User: How does this antibody Fv sit on its target, a DUF7674 domain-containing protein from Brevibacillus?

Target: MIQKHEVIDLFLSACPSYKERWLHFVSETYDDSEEHLPYIDISDFAQHVDELYQQQKLTEFPMIFEVLEMLHINGDDYVKELATIGFLESLLGCEISSSIECFLMPISLKWWISLNKFMSGESRYVGEDQ

Starting design: VH: QVQLQESGPGLVKPSETLSLTCTVSGFPASRYKVHWVRQAPGKGLEWLGVIRPYGLITYNTPFTSRLTISVDTSKNQFSLKLSSVTAADTAVYYCARLVTGEEHHWGQGTLVTVSS VL: EIVLTQSPDFQSVTPKEKVTITCRASQSVDNYLHWYQQKPDQSPKLLIKHASTLESGIPSRFSGSGSGTDFTLTINSLEAEDAATYYCQQSQSSPRTFGQGTKLEIK

A model of the two together, with the target as the first chain:
């Protein structure tokens, strides 16, 4: 089972272009001894993904969304929620949101659809229609 | 070039709220932390708090009930409000980039006097 | 919180002499200890970061040493322009804290 402290390293491997931004983000967000906040970390990565989309730099997307699918399948309960409520939710209202279904693999797509039903009021909570 | 510039009223009446802005250039406010520090006349430096990316804020303990730090990323501006001021709050107020990031820079400081 | 205690509070110094200022932390700050210089009516200026790393543009007569709880700022050959108040500052933990300051004057 993938645990929360492994998630960012998986995305860094899939998305080498994030490395420089990640190092800067860590230096500005955390003191040296502070524990990381996974929802904040994944939100910063999500913004990087949307910026890549806006620039039409899509070569890393297959591996990024393969990692996301792996989080939904092989993550522990925390990581599965982080993948939906952290990563996917951070992209709602971003430029990529109009096209993200083209990049999502099957399990992640299911959760994206569920998330949108919740946000529109069609369901009472994420996962209700599952 | 990185620059920070404090602005606000020079005089505030006791019991009122002190409000300052820090306008920054050379970096986006959304991705950089900014510290607030003050210095009473003839005294040392006192750290007030920090605002970090994604709205993460830490206040120095004595100020938690009176101090509000915020950011407007669209204006590249940081703000500080200190409520219920007394003469003890008379100081030069600085906004600053302090060491643990890539660079350090201090604003020039702005004197706020609390007096009737 | 981590208390930083500087010594001395004040020192009157002859030009060209060596000056030593100490900073003691109430608990370990590893090497996350920085030194600032402040002249009257000016913002503080960083001299030394991470205990011993000289900031770009700072004269080589300034040096820093120490780790853990005991730190030293040294000015090897004092210049008249070095008359100022010096502060140590730790970044190991929140709240960030400063020493009380050391004022140097020229005899």
């Amino acid at each position: 089972m993938i645990q929360k402290h492994e998630v960012i390293d998986l995305f860094l491997s899939a998305c080498p272009s994030y490395k420089e931004r990640w190092l800067h983000f860590v230096s500005e967000t955390y003191d040296d001894s502070e524990e990381h906040l996974p929802y904040i970390d994944i939100s910063d990565f999500a913004q990087h993904v949307d910026e890549l989309y806006q620039q039409q730099k899509l070569t890393e997307f297959p591996m990024i969304f393969e990692v996301l699918e792996m989080l939904h399948i092989n993550g522990d309960d925390y990581v599965k929620e982080l993948a939906t409520i952290g990563f996917l939710e951070s992209l709602l209202g971003c430029e990529i949101s109009s096209s993200i279904e083209c990049f999502l693999m099957p399990i992640s797509l299911k959760w994206w659809i569920s998330l949108n039903k919740f946000m529109s009021g069609e369901s009472r909570y994420v996962g209700e229609d599952q | 070039q990185v620059q920070l510039q404090e602005s606000g009223p020079g005089l505030v009446k006791p019991s009122e709220t002190l409000s300052l802005t820090c306008t920054v250039s050379g970096f986006p406010a959304s991705r950089y932390k900014v510290h607030w520090v003050r210095q009473a006349p003839g005294k040392g430096l006192e750290w007030l708090g920090v605002i970090r990316p994604y709205g993460l804020i830490t206040y120095n303990t004595p100020f938690t009930s009176r101090l509000t730090i915020s950011v407007d990323t669209s204006k590249n501006q940081f703000s500080l409000k200190l409520s219920s001021v007394t003469a003890a709050d008379t100081a030069v107020y600085y906004c600053a980039r302090l060491v643990t990031g890539e660079e350090h820079h201090w604003g020039q400081g702005t004197l706020v006097t609390v007096s009737s | 919180e981590i208390v930083l205690t500087q010594s001395p509070d004040f020192q009157s110094v002859t030009p060209k002499e060596k000056v030593t200022i100490t900073c003691r932390a109430s608990q370990s700050v590893d090497n996350y200890l920085h030194w600032y210089q402040q002249k009257p009516d000016q913002s503080p200026k960083l001299l030394i970061k991470h205990a011993s790393t000289l900031e770009s543009g700072i004269p080589s007569r300034f040096s820093g040493s120490g780790s853990g709880t005991d730190f030293t700022l040294t000015i090897n050959s004092l210049e008249a322009e070095d008359a100022a108040t010096y502060y140590c500052q730790q970044s190991q933990s929140s709240p960030r804290t400063f020493g009380q300051g050391t004022k140097l004057e020229i005899k």

Expert: All structures and outcomes here are computed predictions, not measurements. Numbering is sequential along each chain; HC and LC mark the binder's heavy and light chains.

HC Tyr32, Lys33, Pro53 and Arg97 surround target Glu28. HC Tyr54 lies against target Phe25, Ile40 and Asp44. Salt bridges join HC Arg31, Arg52 and Arg97 to target Glu51, Glu34 and Glu28 respectively, and LC Arg96 to target Asp31. Each trial is compared with the parent, the best design so far.

User: What does HC p.Tyr32Asp/LC p.Ser94Gly do?

Expert: HC Tyr32 rests on target His24 and Glu28; LC Ser94 grazes target Asp31. The pair scores far below the parent. Glycine makes no lasting contact, while aspartate hydrogen-bonds to target His24 but sits near Glu28, which loses its salt bridge with HC Arg97. Charge repulsion plausibly contributes.

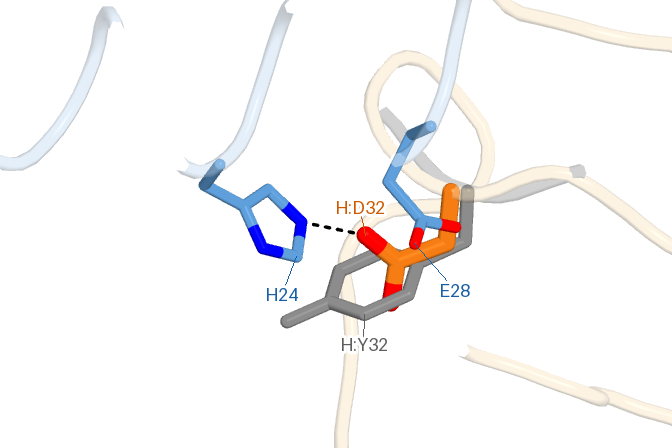
HC p.Tyr32Asp beside target His24 and Glu28, with the old side chain gray, the new orange and target residues blue. Dashes in these pictures mark polar contacts in a single prediction; the text counts only contacts that most of the models share.

User: And HC p.Leu56Ile/LC p.Ser91Tyr?

Expert: HC Leu56 leans on target Leu37; LC Ser91 skims target Asp31. The calculation strongly disfavors these swaps. It finds no reliable placement for the binder, so contacts cannot explain why.

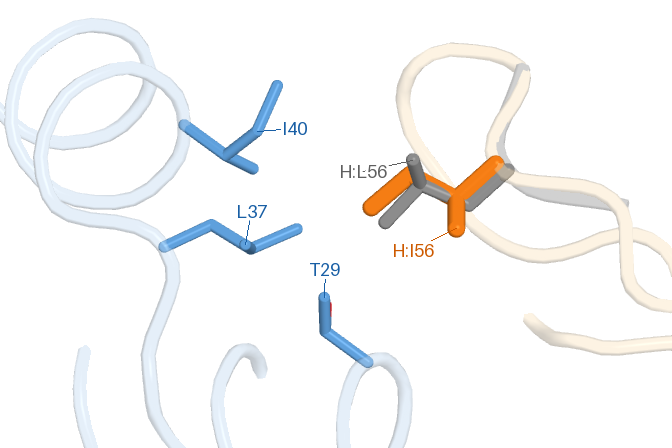
HC p.Leu56Ile with target Thr29, Leu37 and Ile40.

User: What about HC p.Glu102Thr/LC p.Tyr32Asn?

Expert: HC Glu102 has no stable contact; LC Tyr32 touches and hydrogen-bonds to target Asp32. This design comes out ahead in the prediction and becomes the parent. Asparagine keeps the hydrogen bond, and threonine stays unengaged. Shedding a negative charge may suit this acidic surface, though neither swap is isolated.

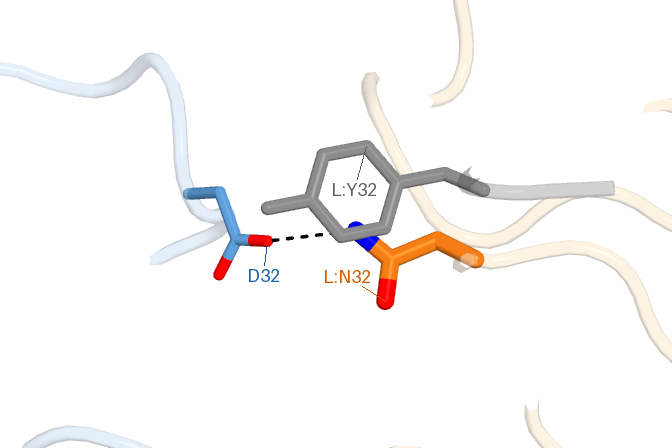
LC p.Tyr32Asn with target Asp32.

User: How does HC p.Tyr32Glu/HC p.Tyr54Trp fare?

Expert: HC Tyr32 contacts target His24 and Glu28; HC Tyr54 covers target Phe25 and Ile40 and hydrogen-bonds to Asp44. The swaps are predicted to diminish binding sharply. No dependable arrangement emerges. Glutamate might repel target Glu28, and tryptophan lacks tyrosine's hydroxyl, but either explanation is conjecture.

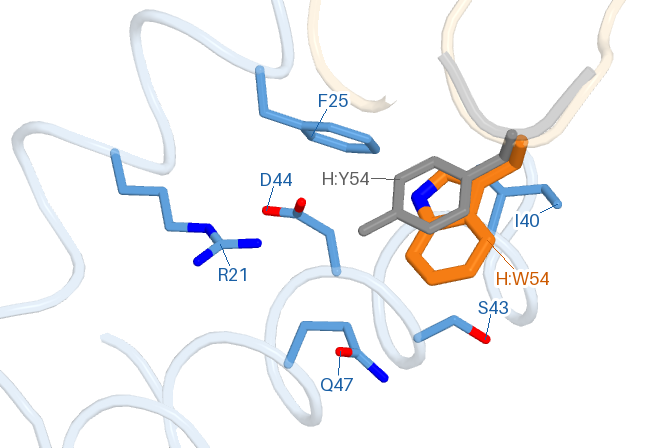
HC p.Tyr54Trp among target Phe25, Ile40 and Asp44.

User: And HC p.Pro53Ser/LC p.Gln92Leu?

Expert: HC Pro53 sits against target Glu28; LC Gln92 brushes target Asp31, Asp32 and Ser33. The trial comes out far behind in the prediction. Yet serine gains a backbone hydrogen bond with target Glu28, leucine bonds through its backbone to target Ser33, and HC Tyr54 bonds to target Gln47. These gains leave the result unexplained; losing proline's rigidity may matter.

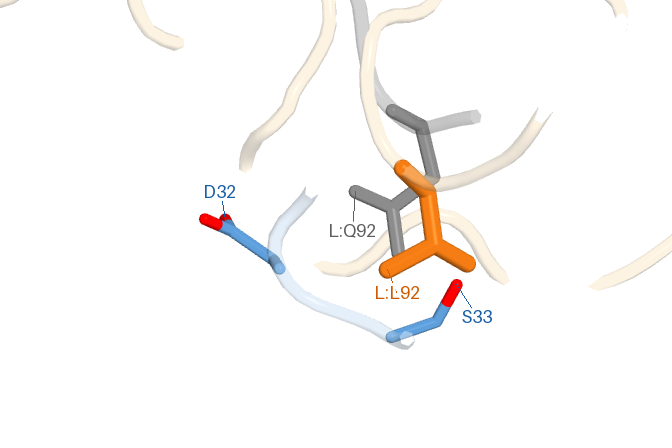
LC p.Gln92Leu beside target Asp32 and Ser33.

User: What happens with HC p.Tyr32Ala/LC p.Ser93Thr?

Expert: HC Tyr32 lies on target His24 and Glu28; LC Ser93 just reaches target Asp31 and Ser33. The variant is predicted to bind more weakly. Alanine scarcely meets target Glu28, and threonine holds no contact. LC Gln92 gains a backbone hydrogen bond to target Ser33, but HC Arg31 loses its own to target His24, suggesting a less supported heavy-chain loop.

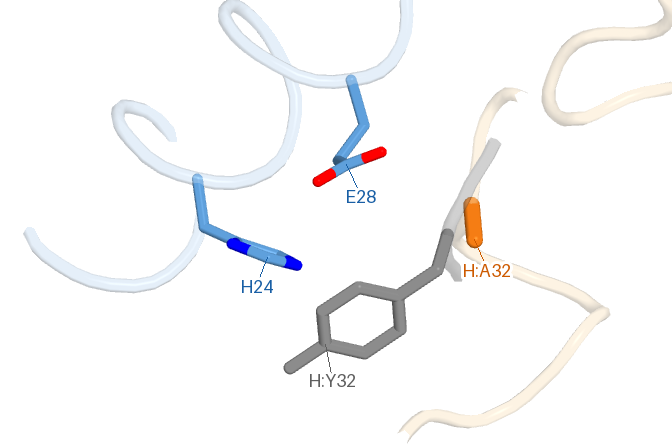
HC p.Tyr32Ala with target His24 and Glu28.

User: And HC p.Tyr32Ile/HC p.Leu56Phe?

Expert: The tyrosine touches target His24 and Glu28, the leucine target Leu37. This pair scores below the parent. Isoleucine retains only target Glu28, phenylalanine spans target Leu37 and Ile40, and HC Phe27 meets target His24. However, HC Arg31 loses its bond to target His24, and HC Arg52 its packing against target Thr29, perhaps outweighing the gains.

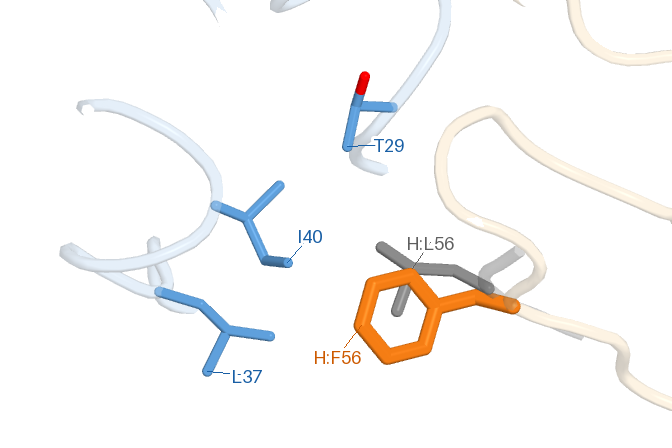
HC p.Leu56Phe near target Thr29, Leu37 and Ile40.

User: What does HC p.Tyr32Val/HC p.Arg52Leu change?

Expert: HC Tyr32 meets target His24 and Glu28; HC Arg52 bonds to target Thr29's backbone and pairs with Glu34. The calculation disfavors the trial. Valine is disengaged, and leucine only grazes target Leu37. The binder shifts, with HC Lys33 leaving target Glu28 for Thr29 and Glu34, possibly replacing the missing positive charge.

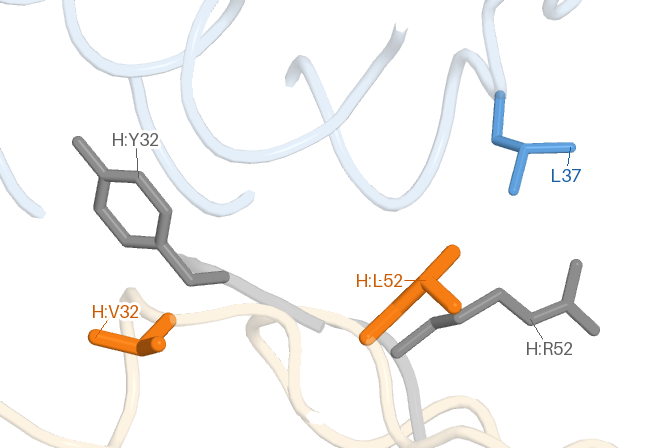
HC p.Tyr32Val/HC p.Arg52Leu near target Leu37, with the old binder overlaid on the new pose.

User: How about HC p.Arg31Phe/LC p.Gln92Asp?

Expert: HC Arg31 bonds to target His24 and Glu51 but lies near the positive Arg21; LC Gln92 skims target Asp31 through Ser33. The prediction is about level, so the parent stays. Phenylalanine makes only glancing contacts, aspartate's backbone bonds to target Ser33, and HC Tyr54 reaches target Gln47. These additions and relieved repulsion may offset the lost bonds.

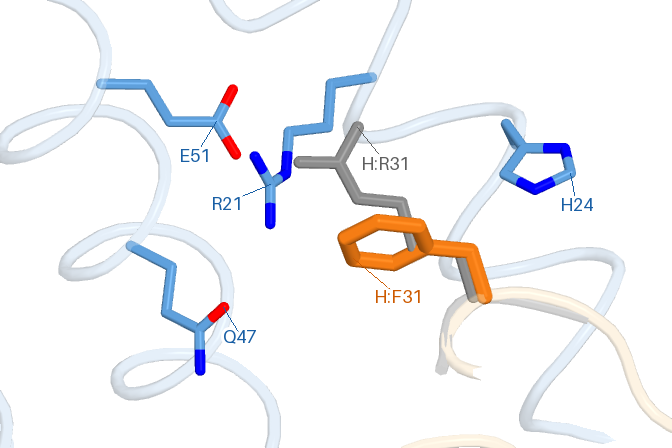
HC p.Arg31Phe among target Arg21, His24, Gln47 and Glu51.

User: And HC p.Gly55Asn/HC p.Thr100Val?

Expert: HC Gly55 has no persistent contact; HC Thr100 rests on target Ser27. Together the swaps are predicted to boost binding, and both carry forward. Valine still rests there and asparagine stays free, so contacts offer no explanation. Altered loop preferences are one possibility.

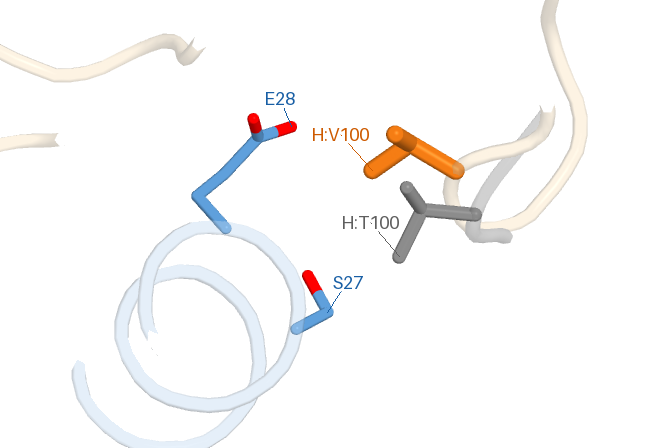
HC p.Thr100Val beside target Ser27 and Glu28.

User: What comes of HC p.Leu56Glu/LC p.Ser94Tyr?

Expert: In this parent, HC Leu56 touches target Leu37 and Ile40; LC Ser94 brushes target Asp31. The design is predicted to bind far more weakly. Glutamate keeps leucine's neighbors, and tyrosine meets target Glu34. The binder moves: HC Tyr32 leaves target His24, and HC Lys33 trades target Glu28 for Thr29 and Glu34. A charge against hydrophobic side chains is a likely cost, though either swap could contribute.

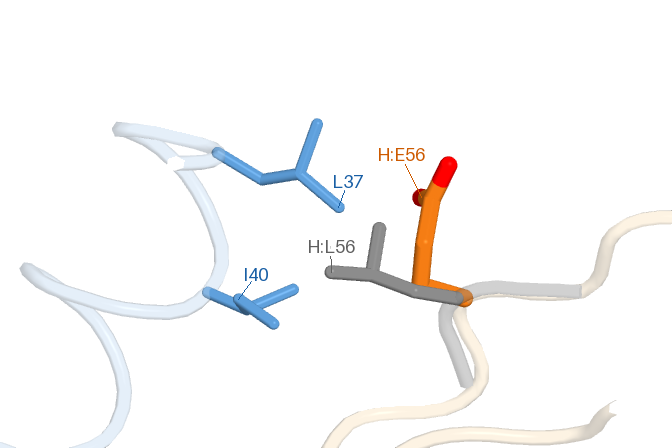
HC p.Leu56Glu near target Leu37 and Ile40, with the old binder overlaid on the new pose.

User: And LC p.Ser94Phe alone?

Expert: The serine only grazes target Asp31. This swap is favored by the calculation and joins the parent. Phenylalanine lies against that aspartate, although LC Asn32 loses its hydrogen bond to target Asp32. The ring's broader surface probably more than compensates.

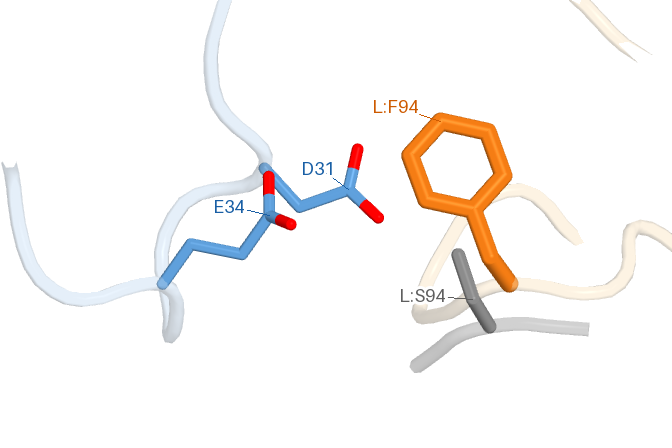
LC p.Ser94Phe with target Asp31 and Glu34.

User: What about HC p.Tyr32Leu?

Expert: The tyrosine still sits on target His24 and Glu28. Leucine scores about even with the parent and is not kept. It touches both only lightly, and LC Phe94 loses its packing against target Asp31. Meanwhile HC Phe27 reaches target His24 and HC Val100 target Glu28, so neighbors apparently cover for the missing ring.

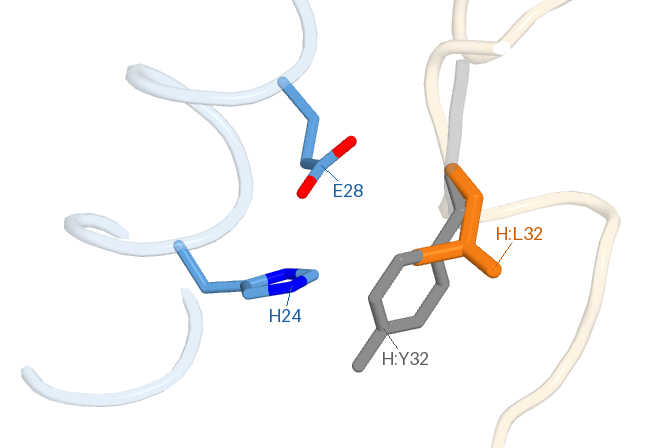
HC p.Tyr32Leu beside target His24 and Glu28.

User: How does HC p.Pro53His do?

Expert: The proline contacts target Glu28. Histidine comes out far behind in the prediction. It nonetheless touches target Phe25, Glu28 and Thr29 and forms a backbone hydrogen bond with Glu28, while HC Lys33 gains bonds to the target's backbone. As with serine, added contacts fail to explain the outcome, which suggests proline helps shape this loop.

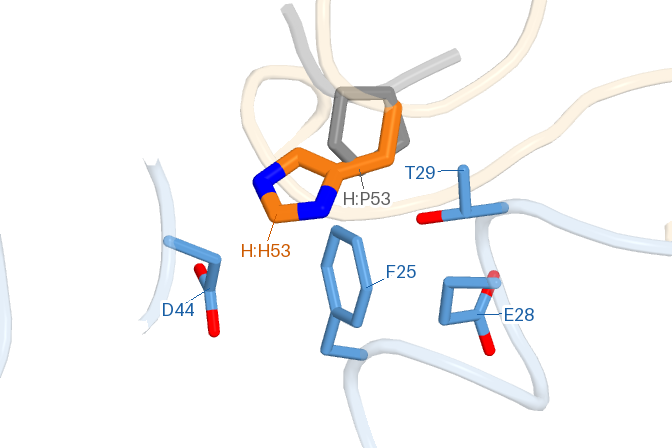
HC p.Pro53His among target Phe25, Glu28, Thr29 and Asp44.

User: And HC p.Tyr32Asp/HC p.Tyr54Leu?

Expert: HC Tyr32 touches target His24 and Glu28; HC Tyr54 spans target Phe25, Ile40, Ser43 and Asp44, hydrogen-bonding to the aspartate. The pair scores far below the parent. With no trustworthy placement, reasons are tentative: the new acid may repel target Glu28, and leucine cannot supply tyrosine's hydrogen bond.

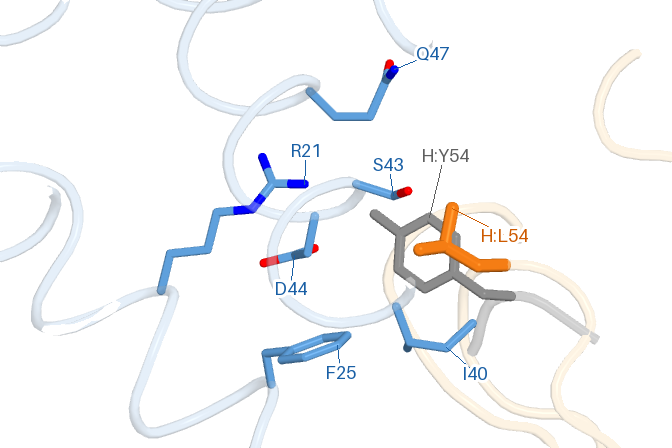
HC p.Tyr54Leu among target Phe25, Ile40, Ser43 and Asp44.

User: Which design is best overall, and what does this target want?

Expert: The best carries HC p.Gly55Asn/HC p.Thr100Val/HC p.Glu102Thr/LC p.Tyr32Asn/LC p.Ser94Phe. It is predicted to bind far more tightly than the start, with a confidently modelled interface.

Final design: VH: QVQLQESGPGLVKPSETLSLTCTVSGFPASRYKVHWVRQAPGKGLEWLGVIRPYNLITYNTPFTSRLTISVDTSKNQFSLKLSSVTAADTAVYYCARLVVGTEHHWGQGTLVTVSS VL: EIVLTQSPDFQSVTPKEKVTITCRASQSVDNNLHWYQQKPDQSPKLLIKHASTLESGIPSRFSGSGSGTDFTLTINSLEAEDAATYYCQQSQSFPRTFGQGTKLEIK

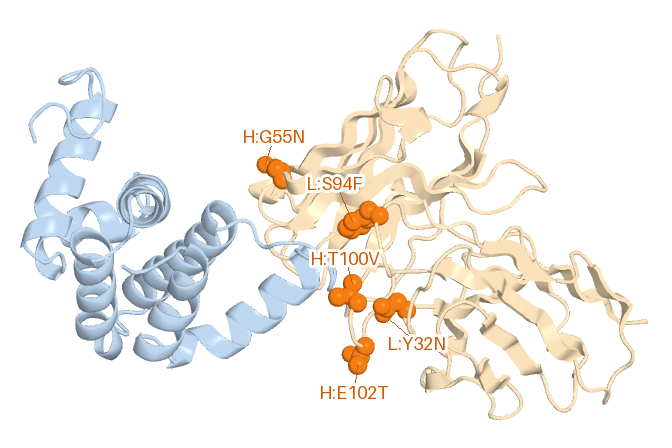
The final complex, with the target pale blue, the binder pale orange and changed side chains as orange spheres.

The predictions favor positive side chains facing the target's acids: HC Lys33 and Arg97 at Glu28, HC Arg52 at Glu34, and LC Arg96 at Asp31. They also favor keeping rigid HC Pro53, HC Tyr54 for its ring and hydroxyl, and hydrophobic HC Leu56 against target Leu37, though the last two change only in paired swaps. Phenylalanine at LC 94 is the one isolated gain; the other retained swaps help as pairs.

HC 31 appears adaptable, and HC 32 accepts tyrosine or leucine. Judging from paired trials, the predictions discourage small or beta-branched residues at HC 32, removal of HC Arg52, and especially acids at HC 32 or HC 56, beside target Glu28 or against its hydrophobic patch.